# Designing a minibinder against KlcA

The starting design is a 72-residue helical minibinder that lays its first two helices against KlcA from Xenorhabdus bovienii. Measured binding plays no role here: every structure and every outcome is a prediction.

Target sequence: MTIKATEVSFQNHLSCLKRLFGRHSFRGGEIVHDFAFMLLENYRSNVWQCDSWKYYDLSCGGGYMAPITDKNFTIHVHGNGFSGMLSADAAGIAVTLFALNYFIWQAYEAGDHELNHWLIERQEWLKYYANQHSESEKILGAVR

Starting binder: SKEYVEFLKAEVARIARRVAGKGRLTDEEIDAFERYADNHREKAKPFISPEQLKSLDKHMDEMRKIIRALRV

Backbone model:
């Protein structure tokens, strides 16, 4: 089964975040950006911090965010020792997966089982999409 | 909608905080933020009311003042 990503228009970015993070829609976007800042070497430049992001819906459900650029990013993941170069699209998938995992953990600790399950579904859908991606090995290696 | 305008304000504030976190800013860094704010405003304009646009503009002017104060 081939999963398709469809770009979300500017006026629907918040709706996309609601479909991805539920009640954490505002915070979800912020946490994705925080992971980009922490993990992507080239993202920390001052000029790049002002760039807009693309938002995608996945045909299977869920979505992801990615930087708008033709430039590649070097990702460094301290916890698992992964380092590698990713396209902007692949880097976006990776940092969105990190953000989903952050909220999955929080929902679990809060006893919010419904939100926890909701977020796990979106994580699974995005991992399925990542598995068909041309950079799948790097994406999945970064988020293991 | 009202929530949409608050989302846009939050987005601009996040970027302003990141830029301001550097301390002192070059003209190029200030210009980059100003272009971001202008572009964000123009993209939002067709989808919000005149009253909401005024509220957004007030917020953006506050962020610009903070950023401009950090000029080298």
């Amino acid at each position: 089964m081939t999963i398709k990503a469809t770009e979300v228009s500017f006026q629907n970015h918040l709706s996309c975040l609601k479909r991805l993070f539920g009640r954490h829609s505002f915070r979800g976007g912020e946490i994705v950006h925080d992971f980009a800042f922490m993990l992507l070497e080239n993202y920390r430049s001052n000029v790049w911090q002002c760039d807009s992001w693309k938002y995608y819906d996945l045909s299977c459900g869920g979505g992801y965010m990615a930087p708008i650029t033709d430039k590649n990013f070097t990702i460094h993941v301290h916890g698992n020792g992964f380092s590698g170069m990713l396209s902007a699209d692949a880097a976006g998938i990776a940092v969105t997966l990190f953000a989903l995992n952050y909220f999955i953990w929080q929902a679990y600790e809060a006893g919010d089982h419904e939100l926890n399950h909701w977020l796990i579904e979106r994580q699974e859908w995005l991992k399925y999409y990542a598995n068909q991606h041309s950079e799948s090995e790097k994406i999945l290696g970064a988020v293991r | 909608s009202k929530e949409y305008v608050e989302f846009l304000k939050a987005e601009v504030a996040r970027i302003a905080r990141r830029v301001a976190g550097k301390g002192r800013l070059t003209d190029e860094e200030i210009d980059a933020f100003e272009r971001y704010a202008d572009n964000h405003r123009e993209k939002a304009k067709p989808f919000i009311s005149p009253e909401q646009l005024k509220s957004l503009d007030k917020h953006m002017d506050e962020m610009r003042k903070i950023i401009r104060a950090l000029r080298v």

On the binder's helix 1, Phe7 rests on a hydrophobic patch formed by the target's Leu14, Leu17 and Phe26, flanked by binder residues Glu3 and Ala10. The binder's Leu8, His40 and Lys43 gather around the target's Phe10, while its Tyr4 and Phe47 lie against the target's Gln11. Salt bridges join the binder's Glu3, Arg17 and Arg18 to the target's Lys18, Glu30 and Asp34, respectively. Further contacts reach the target's Asn46 and Cys50.

## The helix 1 arginines and the face of helix 2

The first mutant combines p.Arg14Lys, p.Ala32Met and p.Phe47Met, and its predicted binding is greatly reduced relative to the start. Originally, Arg14 lies against the target's Glu30 and His33 and hydrogen bonds to the latter. Ala32, on helix 2, grazes the target's Cys50, and Phe47, in the following loop, covers the target's Gln11. The mutant cannot be placed reliably on KlcA, so there are no new contacts to read. Losing a guanidinium group, adding bulk or removing a ring could each matter.

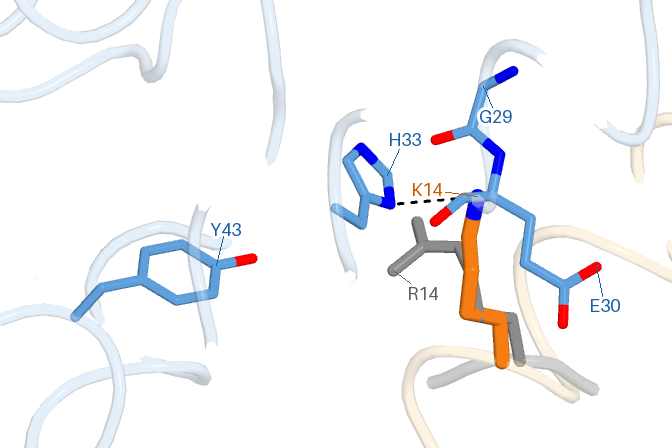
The p.Arg14Lys site with the target's Gly29, Glu30, His33 and Tyr43; in close-ups the old side chain is gray, the new one orange and the target's residues blue. Only one of the repeated predictions is pictured each time, with dashes for its possible hydrogen bonds; the text follows the consensus of the predictions, so the two can differ.

With p.Lys43Gln, predicted binding is essentially unchanged. Both side chains reach from helix 2 to the target's Phe10, and in the mutant the binder's Tyr4 gains a hydrogen bond to that residue's backbone. The positive charge at 43 appears dispensable. The starting design remains the running best.

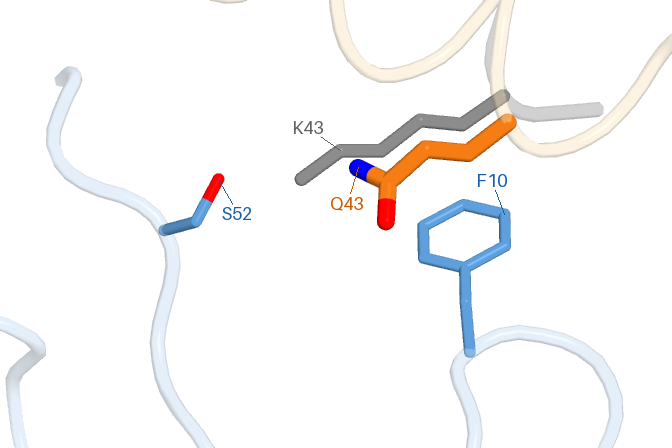
The p.Lys43Gln substitution beside the target's Phe10 and Ser52.

One residue along, p.Ala44Leu is predicted to impair binding severely. Alanine only brushes the target's Phe10, and with leucine there is no dependable model of the complex. A hydrophobic side chain next to an aromatic ring sounds attractive, but there may be too little room for it without disturbing the neighboring residues.

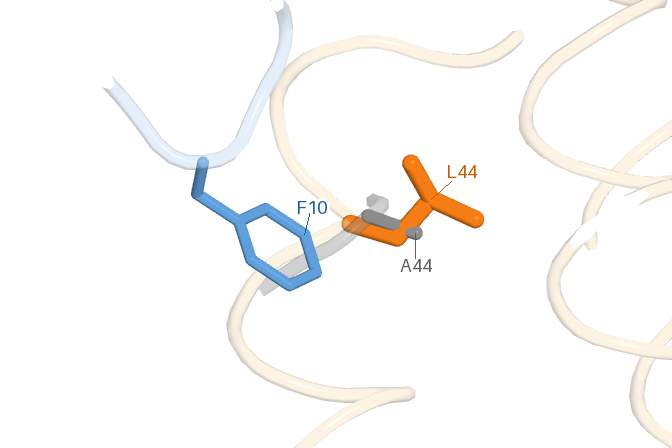
The p.Ala44Leu substitution with the target's Phe10.

Back on helix 1, p.Arg17Lys leaves predicted affinity about where it was. Arginine forms a salt bridge with the target's Glu30, whereas lysine keeps the charge but makes no stable contact. The bridge probably contributes little, as is common for ion pairs that compete with water. The substitution is not kept.

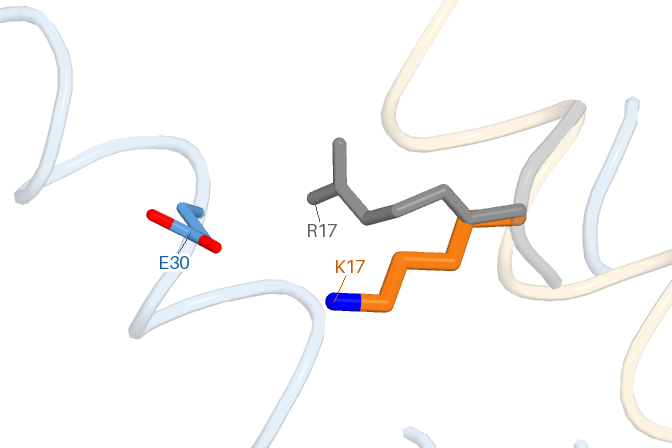
The p.Arg17Lys substitution and the target's Glu30.

## Helix 1 and the hydrophobic patch

The modelled interface improves with p.Tyr4Phe. Tyrosine lies against the target's Gln11, and phenylalanine keeps that contact while also reaching the target's Phe10. Removing the hydroxyl plausibly lets the ring settle into a less polar position without the cost of shedding water. This mutant becomes the running best.

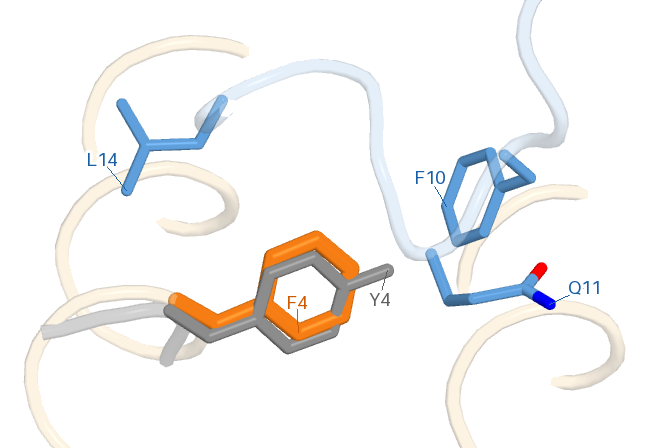
The p.Tyr4Phe substitution among the target's Phe10, Gln11 and Leu14.

On that background, p.Phe7Leu gives much lower predicted affinity. Leucine touches the same target residues as phenylalanine, namely Leu14, Leu17 and Phe26, but the binder's Glu3 and Ala10 both lose contact with Phe26. The broad, flat ring seems to fill this patch in a way that also seats its neighbors, which hydrophobicity alone does not achieve. Phe7 stays.

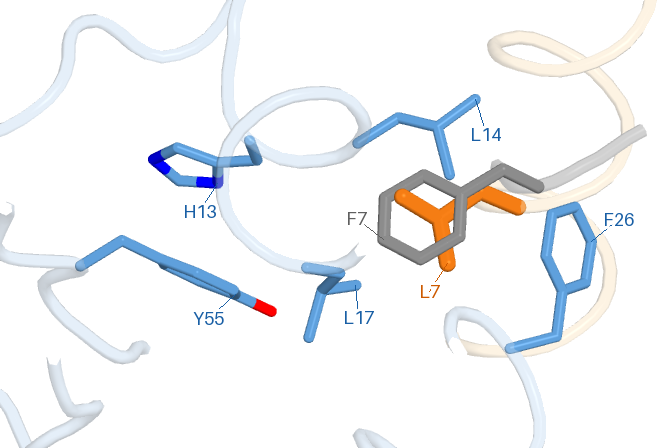
The p.Phe7Leu substitution facing the target's His13, Leu14, Leu17, Phe26 and Tyr55.

Further down helix 1, p.Ile15Ala is predicted to improve binding. Ile15 touches the target's Cys50 in the starting design but has no persistent contact in the running best, and neither does alanine. The binder's Arg14 also loses its hydrogen bond to the target's His33. These contacts do not explain the gain, although alanine's smaller size and strong helix preference could contribute. Ala15 joins Phe4 in the running best.

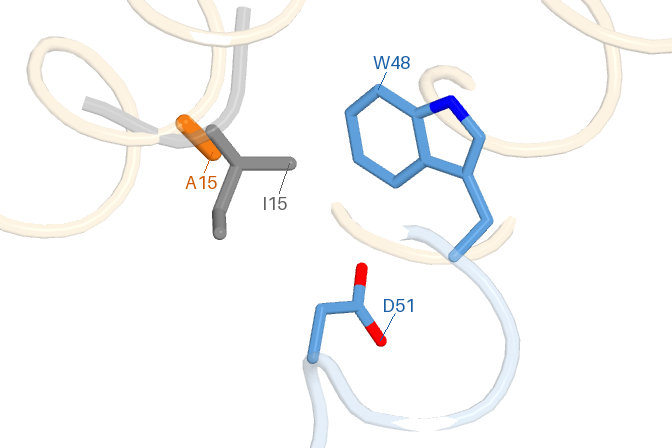
The p.Ile15Ala substitution near the target's Trp48 and Asp51.

Tried again with Ala15 present, p.Phe7Leu is far inferior by the score. As before, leucine retains the three hydrophobic partners while the binder's Glu3 and Ala10 come away from the target's Phe26. Seeing this on two backgrounds strengthens the case for the ring.

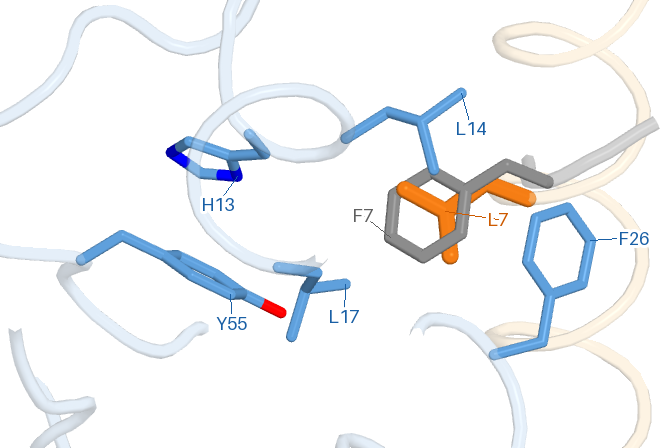
The p.Phe7Leu substitution on the Ala15 background, with the target's His13, Leu14, Leu17, Phe26 and Tyr55.

## The loop and the rim of the interface

The next mutant carries p.Lys43Gln, p.Phe47His and p.Ile66Glu, and predicted affinity is higher. Gln43 takes over lysine's contact with the target's Phe10. His47 lies against the target's Gln11 as phenylalanine did, and adds a hydrogen bond to it. Position 66, on helix 3, has no lasting target contact with either residue.

An imidazole suits a glutamine partner because it offers both a flat face and polar nitrogens. Since p.Lys43Gln alone made no real difference earlier, His47 is a reasonable suspect, but neither it nor Glu66 is tested separately. All three enter the running best.

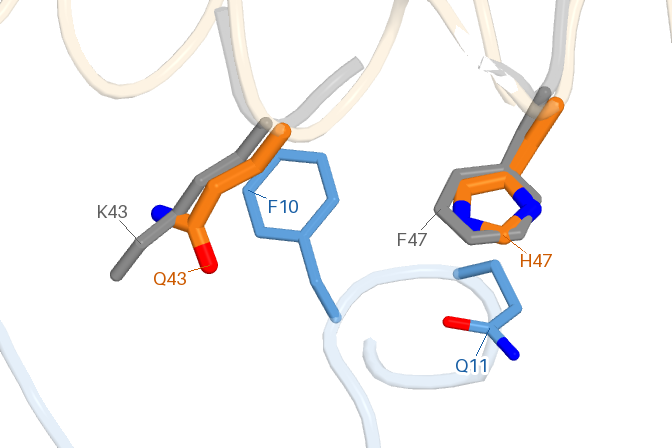
The p.Phe47His and p.Lys43Gln substitutions with the target's Phe10 and Gln11.

Predicted binding is effectively unchanged by p.Glu11Asp, on helix 1. Glutamate just reaches the target's Tyr55, and the shorter aspartate just reaches the target's His33 instead. One marginal contact replaces another, and Glu11 is retained.

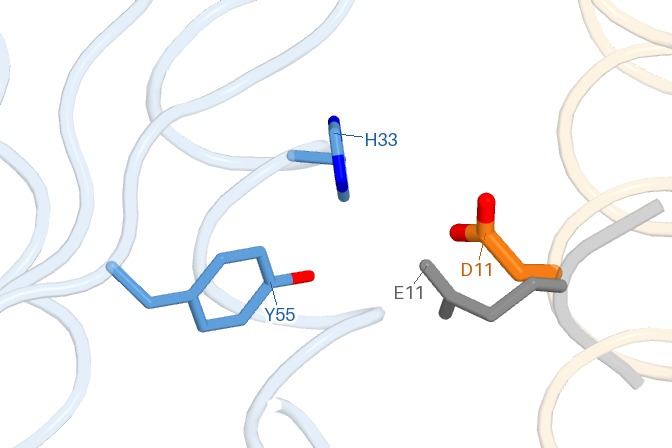
The p.Glu11Asp substitution with the target's His33 and Tyr55.

Together, p.Lys2Asp, p.Phe7Leu and p.Ala10Leu make the modelled interface deteriorate. Position 2 stays clear of the target, and Leu7 keeps its usual partners. Leu10 extends alanine's contact with the target's Phe26 to include Glu30. The binder's Glu11 gains a hydrogen bond to the target's Tyr55, and its Arg14 a salt bridge to the target's Glu30.

However, the binder's Glu3 leaves the target's Leu14 and Phe26, and the His47 hydrogen bond disappears. Leu7 is the likely liability, given its earlier showing. The drop is smaller this time, perhaps because Leu10 compensates in part, but the background also differs. None of the three is kept.

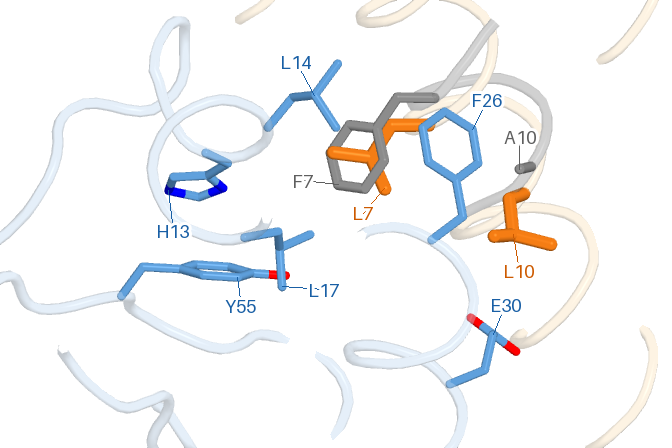
The p.Phe7Leu and p.Ala10Leu substitutions with the target's His13, Leu14, Leu17, Phe26, Glu30 and Tyr55.

On helix 2, p.Glu28Gln has no appreciable effect on predicted binding. Neither residue engages KlcA, so removing the charge has no partner to affect. The running best keeps Glu28.

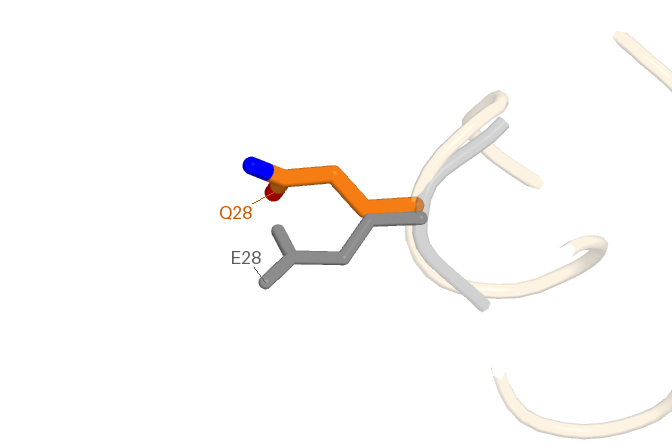
The p.Glu28Gln substitution, with no target residue close enough to be drawn.

## Around the target's Trp48 and Phe10

For p.Ala15Pro, p.Tyr36Phe and p.Gln43Arg in combination, predicted binding is reduced. Ala15 in the running best skims the target's Asp51, whereas proline sits against the target's Cys50. Phe36 keeps tyrosine's contact with Asp51 and adds Cys50. Arg43 stays on the target's Phe10 and hydrogen bonds to its Ser52. The binder's Phe7 and Ala44 gain contacts with the target's His13 and Phe10, respectively, while His47 loses its hydrogen bond.

Extra contacts evidently do not ensure a better prediction. Proline lacks the backbone NH that a helix needs and may strain helix 1, though its effect is not isolated. The mutant is dropped.

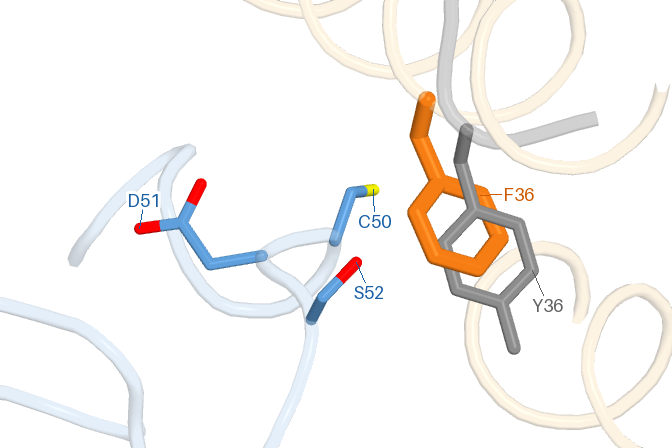
The p.Tyr36Phe substitution with the target's Cys50, Asp51 and Ser52.

The substitution p.Val19Leu, on helix 1, leaves predicted affinity roughly level. Valine rests on the target's Trp48, leucine makes no consistent contact, and the bond from the binder's His47 to the target's Gln11 is again absent. Val19 is kept, but neither interaction looks essential, which cautions against crediting that hydrogen bond with the earlier gain.

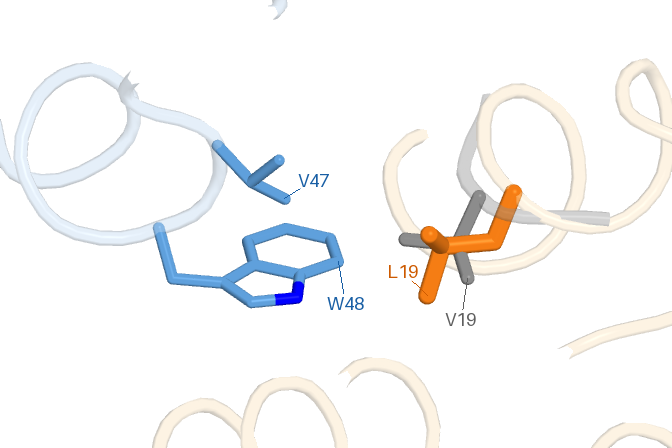
The p.Val19Leu substitution beside the target's Val47 and Trp48.

A mutant with p.Phe4Ile, p.Leu8Glu and p.Glu29Pro is predicted to impair binding. Ile4 keeps the target's Gln11 but gives up its Phe10. Glu8 still touches that ring, bringing a carboxylate where leucine offered a nonpolar surface. Pro29 loses glutamate's faint contact with the target's Trp48 and may distort helix 2.

Elsewhere, the binder's Ala44 gains contact with the target's Phe10 while His40 loses it, Glu3 leaves the target's Phe26, and the His47 hydrogen bond goes. A poorer enclosure of Phe10 is one plausible reading, but the three effects cannot be separated. The running best stands.

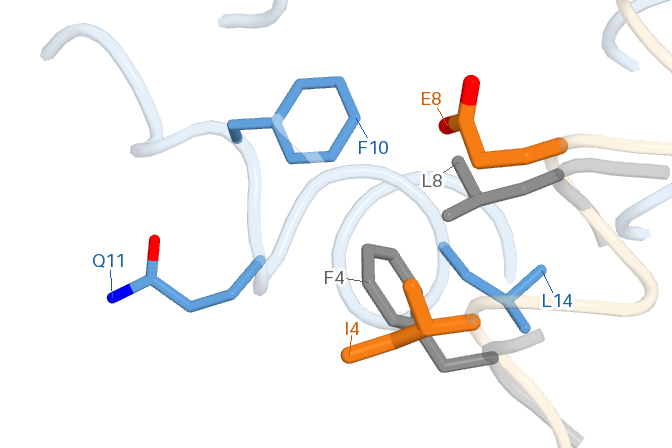
The p.Phe4Ile and p.Leu8Glu substitutions with the target's Phe10, Gln11 and Leu14.

With p.Glu6Ile, p.Phe7Trp and p.Ala44Phe, the modelled interface deteriorates sharply. Ile6 and Phe44 turn glancing contacts with the target's Phe26 and Phe10, respectively, into firm ones. Trp7 adds the target's His13 to phenylalanine's partners. The binder's Arg18 gains the target's His33, and His47 loses its hydrogen bond. The contacts alone do not account for the fall. Bulk at 44 is suspect because leucine there also fared very poorly, but tryptophan could be oversized too. This mutant is not carried forward.

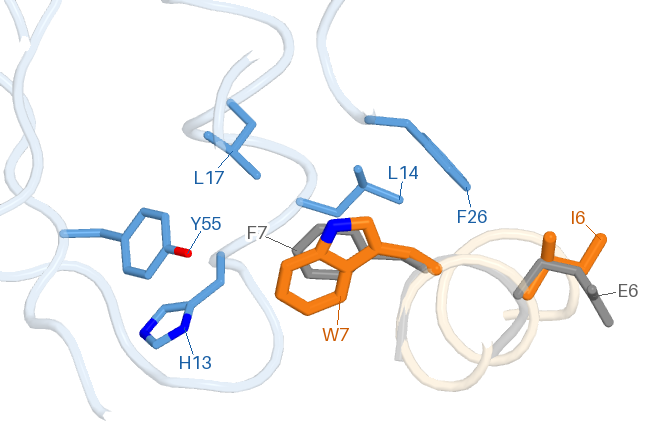
The p.Phe7Trp and p.Glu6Ile substitutions with the target's His13, Leu14, Leu17, Phe26 and Tyr55.

## The whole interface

The best design overall carries p.Tyr4Phe, p.Ile15Ala, p.Lys43Gln, p.Phe47His and p.Ile66Glu. Its predicted binding is greatly improved over the start, and the complex is modelled with confidence.

Final binder: SKEFVEFLKAEVARAARRVAGKGRLTDEEIDAFERYADNHREQAKPHISPEQLKSLDKHMDEMRKEIRALRV

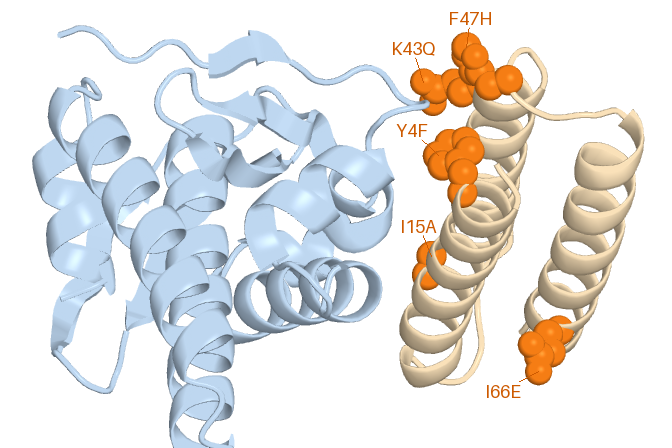
The whole final complex, with the target in pale blue, the binder in pale orange and the side chains that differ from the start as orange spheres.

For KlcA, the predictions favor phenylalanine at binder position 7, covering the target's Leu14, Leu17 and Phe26, with Glu3 and Ala10 alongside. They prefer phenylalanine to tyrosine at 4, where it spans the target's Phe10 and Gln11. The binder's Leu8, His40 and either glutamine or lysine at 43 complete the surround of Phe10. Histidine at 47 suits the target's Gln11, although its individual benefit is unproven.

Alanine is favored at binder positions 15 and 44. The binder's Val19, Ala32 and Phe33 provide nonpolar contact with the target's Trp48, and Arg14 and Arg17 meet the target's Glu30, though the Arg17 salt bridge appears optional. The predictions argue most clearly against leucine at 7 or 44. More tentatively, since the evidence comes from combined substitutions, they discourage tryptophan at 7, phenylalanine at 44, a charge at 8 and proline within the contacting helices.